Side-chain replacements in a nanobody against a WbuC-family cupin

The nanobody covered a surface near the N terminus of its target, a WbuC-family cupin fold metalloprotein from Pseudoalteromonas. The patch comprised one face of a helix, the loops preceding it and adjacent strands, with aromatic side chains lying among polar and acidic ones.

Target sequence: MTNVFFNDQNTIAFDQAGIAHLKEVAHTHPQKCARFCLHHDNQAGVQEMLLVMHRDSRFAPHRHPNYKSESIHIVEGKIGMSVFDQSGQVTQLNVLAPNARFLFRLEGGTWHLPIALSEWVVFHEVFHGPYNKENDVESLVHYQSEAAINSLYNQLISQFKEMESNE

Starting nanobody: QVQLQESGGGLVQAGGSLRLSCAASGTTFSTNSMGWYRQAPGKQREWVAGITSSGIKFYADFVKGRFTISRDNAKNTVFLQMNSLKPEDTAVYYCNRIAPPDKEKDDPWGKGTQVTVSS

Folding the sequences together gives this model.
């Protein structure tokens, strides 16, 4: 089941029709997400993609190697961005949205987890390439089971909801 | 009402090439994302490639650079250039509109065009 696509053109102007297709793929995919890589393959020195994520998507907090920074630009919807310490505790919470705080950048080695706070989120992600599937994503050990991840999401959604109510 | 006519299929040896065409009649071809699908005997229809109204192209994993989708909006036509064909590519090929994820898909299928790849 394909949910990662690669651009094959020299230039590309991504648009709402492309986003609609990614949402269709994400809706039916078990991961509830889909990616369009604007670069051609995993060897590109700059890895950059549009990521579409449904509210039901679930991922573990993760980090990248110390030399691989990452930036995220929100295109549509609302993201709750959480940062963790090595012990698994949340140390930062940020809400990202297109007409507010729309850019988030992190150094490599930073434990983080973006979650959808709207039915759909769309963001542009850029990080240092080349991409190595085995080495470039490390999952936080405290959140390895489905039960632990679901509990974390319930906690985070509640915390983000409370933050927005107090603003 | 949209009507779709696929053409360009045929019998070809492994490693060969075919160019499929899909002529759409009816409304609003130029504003819709279009896709190619295929169905082998006894199997479910599967998506092969897609192209947005603006020309953004998507391919299934099994294509692996062998096929190229394109469109000519002035002629309401979508194409599939198939190279390095394999026996596993033997199927009836269909085109259709790719509907948005939050809309019901009620578009009729065309008759399709048979592609047969001999070993």
């Amino acid at each position: 089941m394909t949910n990662v696509f690669f651009n094959d053109q020299n230039t590309i102007a991504f648009d709402q029709a492309g986003i609609a297709h990614l949402k269709e793929v994400a809706h039916t995919h078990p991961q509830k997400c889909a990616r369009f890589c604007l670069h051609h393959d995993n060897q590109a020195g700059v890895q950059e993609m549009l990521l579409v994520m449904h509210r039901d998507s679930r991922f573990a907090p993760h980090r990248h190697p110390n030399y691989k920074s990452e930036s995220i630009h929100i295109v549509e919807g609302k993201i709750g961005m959480s940062v963790f310490d090595q012990s698994g505790q949340v140390t930062q919470l940020n809400v990202l949205a297109p007409n507010a705080r729309f850019l988030f950048r992190l150094e490599g080695g930073t434990w983080h987890l973006p979650i959808a706070l709207s039915e759909w989120v769309v963001f542009h992600e850029v990080f240092h390439g080349p991409y190595n599937k085995e080495n470039d994503v490390e999952s936080l050990v405290h959140y390895q089971s489905e039960a632990a991840i679901n509990s974390l999401y319930n906690q985070l959604i509640s915390q983000f909801k409370e933050m927005e109510s107090n603003e | 009402q949209v009507q779709l006519q696929e053409s360009g299929g045929g019998l070809v040896q492994a490693g060969g090439s075919l160019r499929l065409s899909c002529a759409a009649s009816g409304t609003t071809f130029s504003t819709n994302s279009m896709g190619w699908y295929r169905q082998a005997p006894g199997k479910q229809r599967e998506w092969v490639a897609g192209i947005t109204s603006s020309g953004i192209k998507f391919y299934a994993d099994f294509v692996k650079g062998r096929f190229t989708i394109s469109r000519d909006n002035a002629k309401n036509t979508v194409f599939l250039q198939m190279n390095s064909l394999k026996p596993e590519d033997t199927a009836v090929y269909y085109c259709n509109r790719i509907a948005p994820p939050d809309k019901e898909k009620d578009d009729p299928w065309g008759k399709g065009t048979q592609v047969t790849v001999s070993s």

All structures and changes in binding were computed, and none was measured. Residues are numbered sequentially along each chain, without an antibody numbering scheme. Every replacement was made in the binder and compared with the baseline, the best design up to that point.

(1) The predicted effect of F58I+I98V on binding was strongly negative. F58, in CDR2, had nestled among target F5, G18, H21, L22 and F36, while I98, in CDR3, lay against H21. With both shortened, the binder could not be placed reliably. Lost hydrophobic surface was a plausible cause, though the two replacements could not be separated.

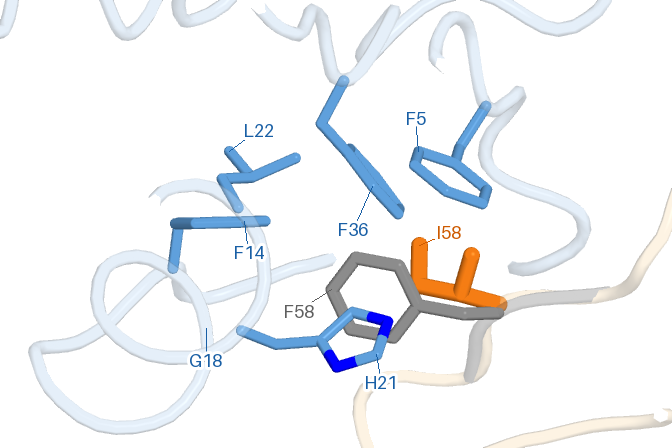
F58I laid onto the earlier pose near target F5, H21, L22 and F36, with the old side chain gray, the new one orange and target residues blue. Here and below, any dashes link polar atoms that lie close in one sampled model; a bond that most other predictions lack is treated as absent in the text.

(2) Benchmarked against the baseline, A99E ranked about equally for predicted binding. Alanine and glutamate at this CDR3 position both only grazed target E24, perhaps too distantly for the like charges to matter. The alanine stayed.

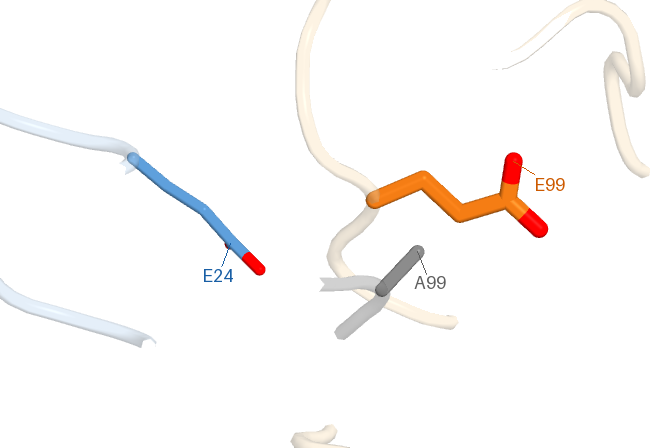
A99E beside target E24.

(3) Under P100F, predicted affinity went up. The CDR3 proline had made no consistent contact, whereas phenylalanine rested against H21 and E24 on the target helix. Covering more of that helix apparently outweighed the loss of contacts from F58 to target G18 and from P101 to target E24. This became the baseline.

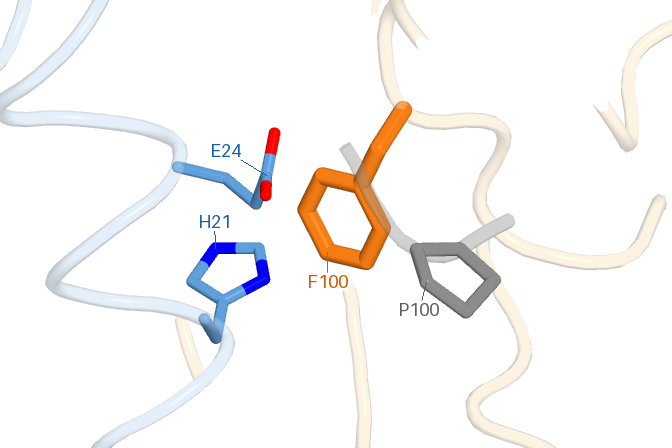
P100F with target H21 and E24, the old binder laid onto the new pose.

(4) With T52L, modelled binding went down. T52, in CDR2, had sat against A17 of the target helix, and the leucine variant had no dependable pose. The longer side chain may have been too bulky for so close an approach, and threonine was kept.

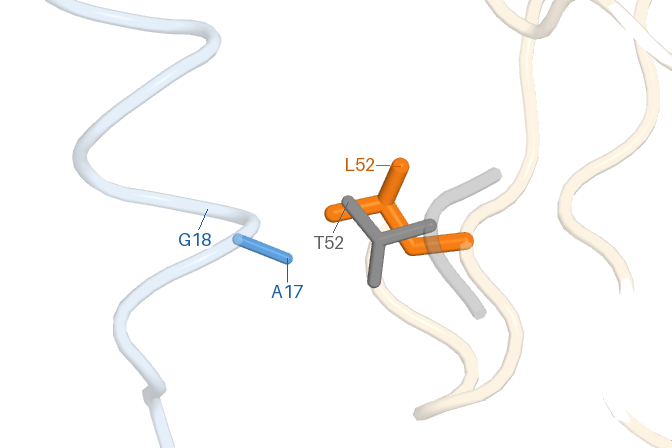
T52L beside target A17 and G18.

(5) A99V+P101G was predicted to make the nanobody a tighter binder. Position 99 had no lasting target contact before or after, and glycine, replacing a proline that by now also had none, merely brushed target T28. The contacts did not explain the gain, although a freer CDR3 backbone might have contributed. Both replacements were carried forward, with neither individually credited.

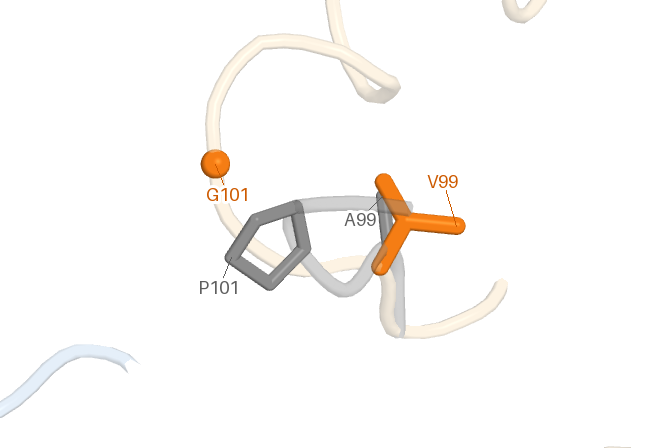
A99V+P101G, the old binder laid onto the new pose, with no target residue close enough to draw.

(6) S54A+Y59R came out far looser than the baseline in the prediction. In CDR2, S54 had hydrogen-bonded to target D15, and Y59 had both leaned against and hydrogen-bonded to target D8. The variant could not be positioned with confidence, even though arginine might in principle pair with an aspartate. Either lost hydroxyl, or the lost ring, could have been responsible.

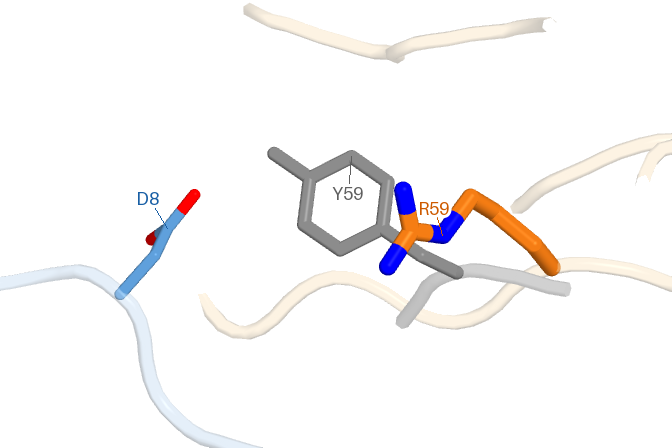
Y59R beside target D8.

(7) F58H had a negative effect on computed binding. Phenylalanine had contacted target F5, H21, L22 and F36, but the histidine variant adopted a different pose, with residue 58 against target V141 and H142. A ring alone did not seem to suffice, presumably because the polar imidazole suited that largely hydrophobic cluster poorly.

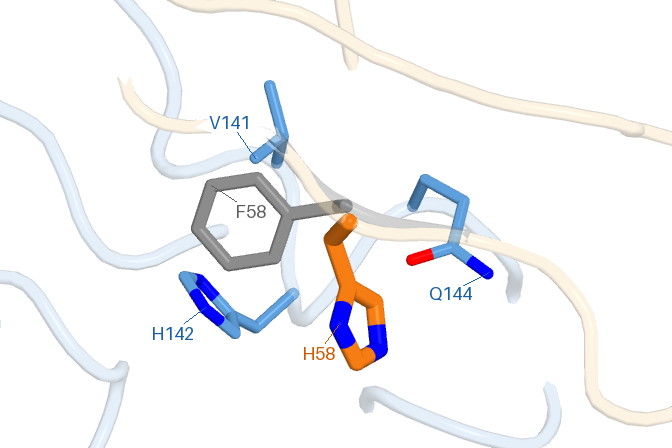
F58H with target V141, H142 and Q144, the old binder laid onto the new pose.

(8) F100P ranked below the baseline for predicted binding. The phenylalanine, here lying across target E24 and V25, gave way to a proline that scarcely reached E24. This reversal supported the idea that position 100 needed enough reach to cover the helix, and phenylalanine remained.

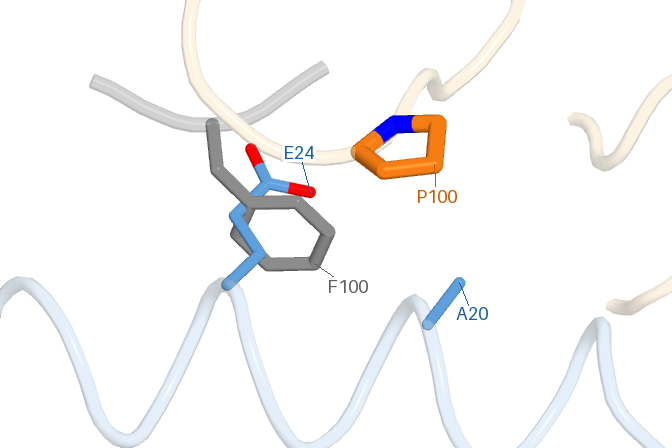
F100P near target A20 and E24, the old binder laid onto the new pose.

(9) Under F100Y, expected affinity held about steady. In place of phenylalanine's contacts with target E24 and V25, tyrosine met A20, H21 and E24 and hydrogen-bonded to H21. Framework D61 gained a backbone hydrogen bond to target T2, while I98 lost touch with target H21. The extra hydrogen bonds brought no clear net benefit, and the baseline stood.

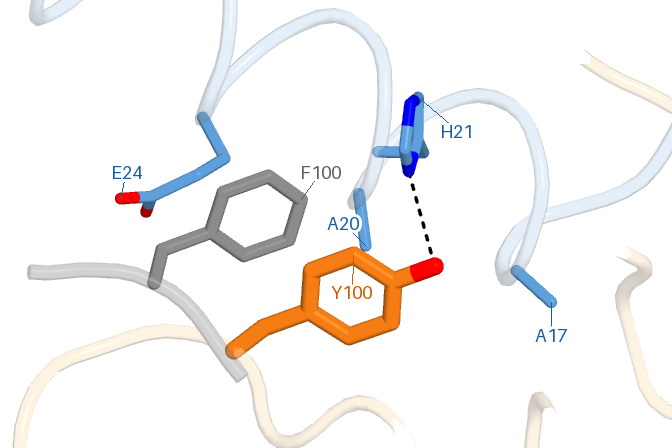
F100Y with target A17, A20, H21 and E24, the old binder laid onto the new pose.

(10) With K57R, predicted binding went up. The CDR2 lysine had only skimmed target D8, Q9 and F36, whereas arginine formed a salt bridge with D8 and lay against Q9. Binder D61 also gained hydrogen bonds to target T2. Since the charge was unchanged, the advantage probably came from the reach and shape of the guanidinium group, which pairs well with a carboxylate. R57 joined the baseline.

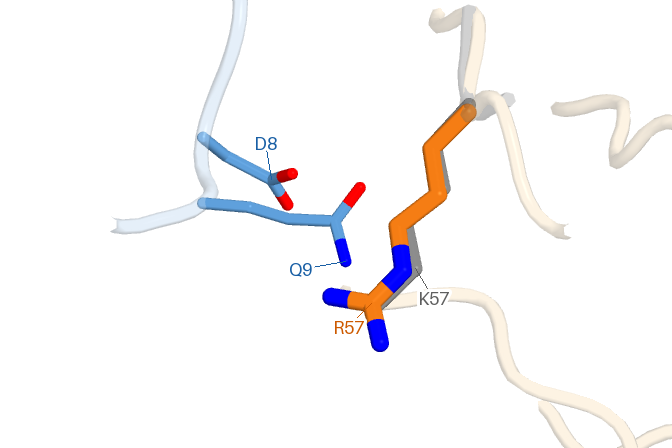
K57R beside target D8 and Q9.

(11) F58S made the nanobody a much looser binder in the model. The ring's contacts with target F5, G18, H21, L22 and F36 vanished, and the pose changed, leaving serine against target V141 and H142. Small and polar, serine offered neither bulk nor hydrophobicity, which may explain why the drop was steeper than with histidine.

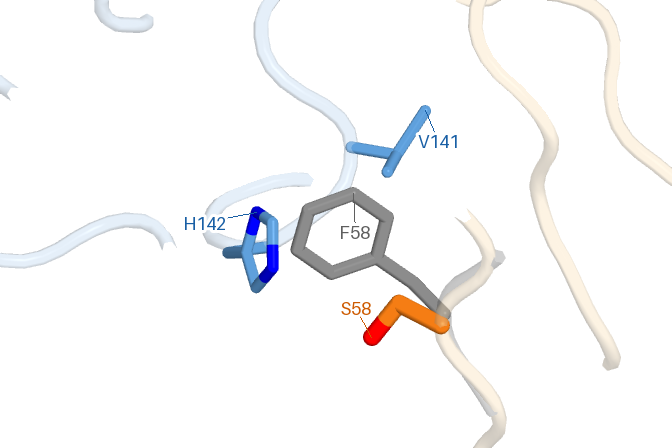
F58S with target V141 and H142, the old binder laid onto the new pose.

(12) F100L was predicted to be about indistinguishable from the baseline. Leucine touched target A20 and E24, where phenylalanine had touched H21 and E24. Taken with tyrosine and proline, this suggested that a sizeable hydrophobic side chain mattered more than aromaticity. F100 was retained.

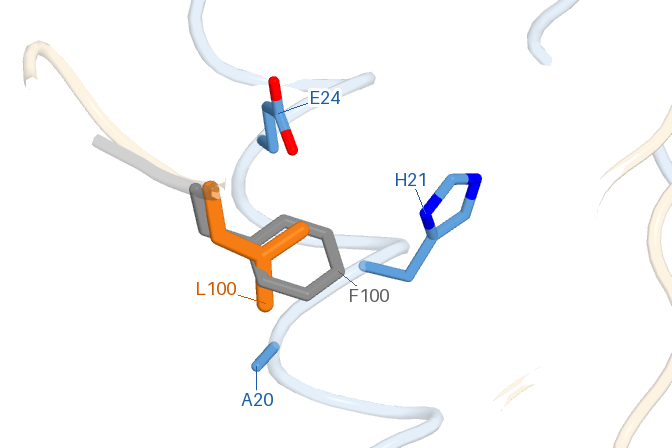
F100L beside target A20, H21 and E24.

(13) The computed effect of I98L on binding was positive. Isoleucine had no steady contact in this baseline, but leucine reached target H21. S33, in CDR1, now touched and hydrogen-bonded to that histidine, and F100 gained a backbone hydrogen bond to target E24. I56 lost its contact with target I12, and D61 its backbone bond to target T2. Moving the side-chain branch outward probably let the binder settle better around H21, and L98 was carried forward.

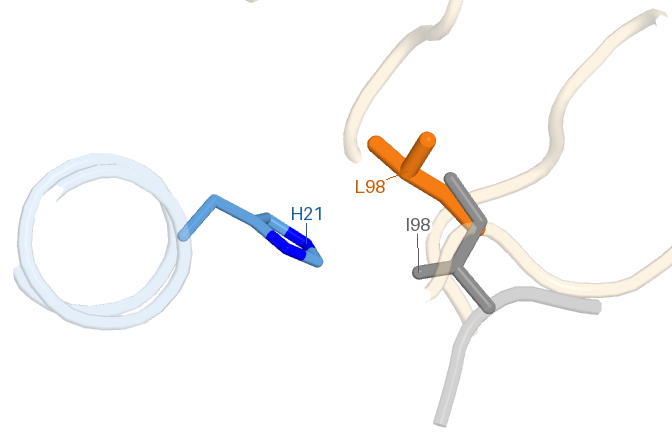
I98L beside target H21.

(14) Set against the baseline, D107N ranked lower for predicted binding. Neither side chain at this CDR3 position engaged the target consistently, yet S33 lost both its hydrogen bond and its packing with target H21. Any effect was presumably indirect, perhaps through the shape of the loop. Aspartate stayed.

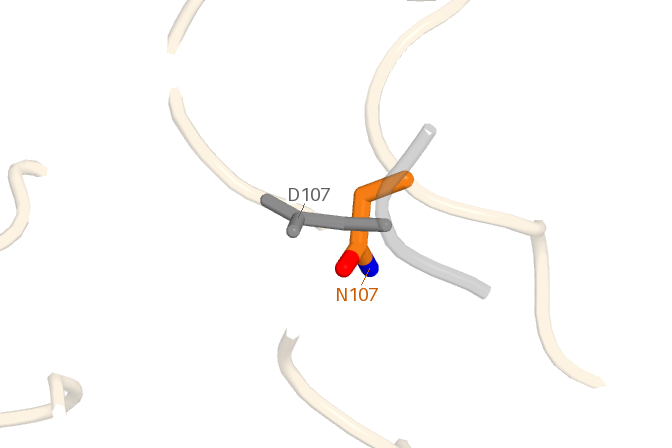
D107N, with no target residue close enough to draw.

(15) Under S54G, modelled affinity fell. Serine's hydrogen bond to target D15 was reduced to a glancing contact from glycine. S33 and F100 also came away from target H21, although I56 regained target I12. The hydroxyl therefore seemed to help seat the binder, consistent with the poor result of the pair containing S54A, and serine was kept.

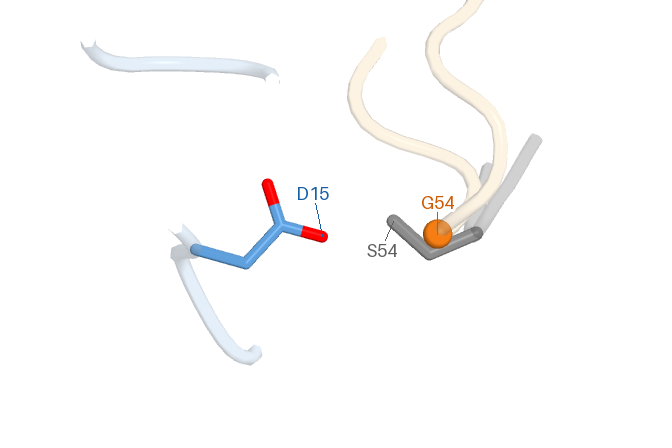
S54G beside target D15.

(16) With D107G, predicted binding stayed roughly where it was. Glycine, like aspartate, made no persistent target contact. Because it too removed the negative charge, charge loss alone could not account for the asparagine result, which remained unexplained. The baseline was unchanged.

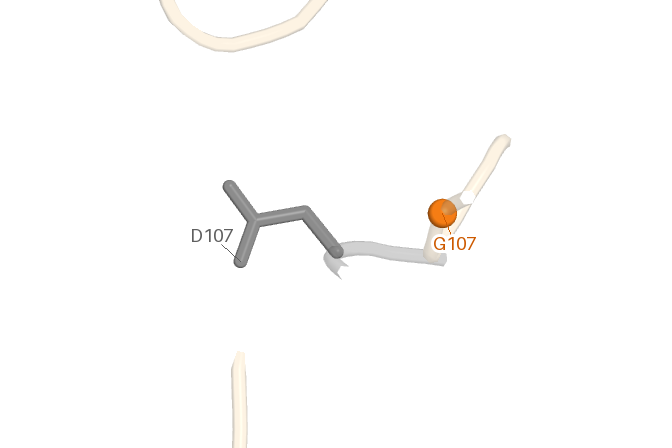
D107G, the old binder laid onto the new pose, with no target residue close enough to draw.

(17) G55A+R57I was predicted to give a far looser binder. Isoleucine gave up arginine's salt bridge to target D8 and only brushed D8, Q9 and F36, while alanine lost glycine's faint contact with Q9. Y59 also stopped resting against D8, though I56 regained target I12. The weakened grip on D8 was a likely contributor, but alanine could also have strained the CDR2 backbone, so the blame could not be assigned.

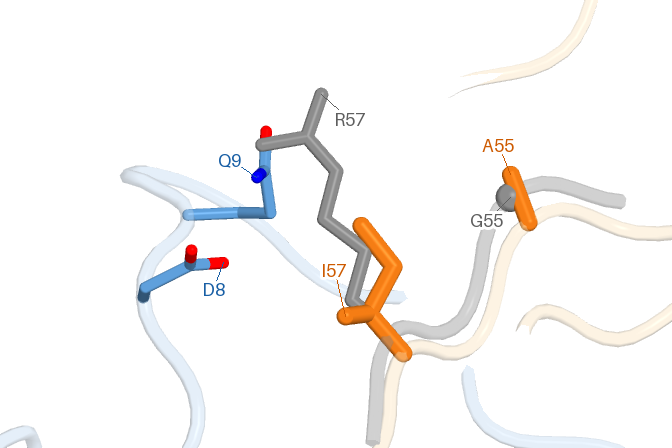
G55A+R57I near target D8 and Q9.

The best design overall was design 13, carrying K57R+I98L+A99V+P100F+P101G. It ranked far above the starting nanobody for predicted binding, and its interface was modelled with confidence.

Final nanobody: QVQLQESGGGLVQAGGSLRLSCAASGTTFSTNSMGWYRQAPGKQREWVAGITSSGIRFYADFVKGRFTISRDNAKNTVFLQMNSLKPEDTAVYYCNRLVFGDKEKDDPWGKGTQVTVSS

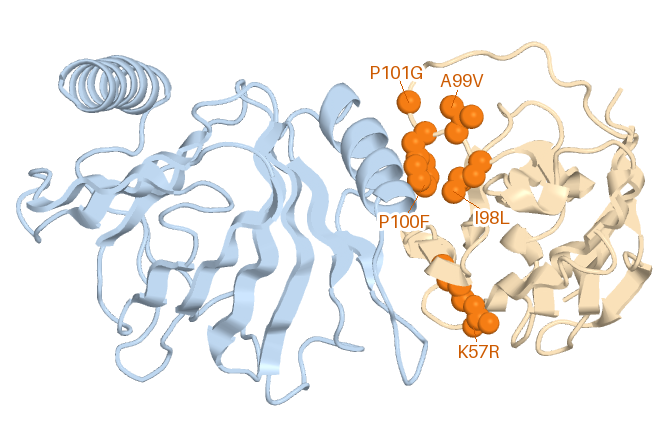
The whole final complex, with the target pale blue, the binder pale orange and side chains that differ from the start as orange spheres.

For this target, the predictions favored a hydrophobic CDR2 core edged with polar partners for the aspartates. At its center, binder F58 met target F5, H21, L22 and F36, flanked by W47 against target F5 and I56 against target F14 and F36, though those flanking positions were never varied. Around it, the preferred residues were a compact threonine at 52 against target A17, serine at 54 to hydrogen-bond to D15, and arginine at 57 to pair with D8, which binder Y59 also engaged.

Along the target helix, the models preferred leucine at 98, joining binder S33 at H21, and a large hydrophobic side chain at 100, where phenylalanine, tyrosine and leucine did about equally well. V99 and G101 were favored as a pair, and the final model also showed a salt bridge from binder K103 to target E24. The predictions argued against smaller or more polar residues at 58, leucine at 52, loss of the hydroxyl at 54, proline at 100, asparagine at 107, and the combination of alanine at 55 with isoleucine at 57.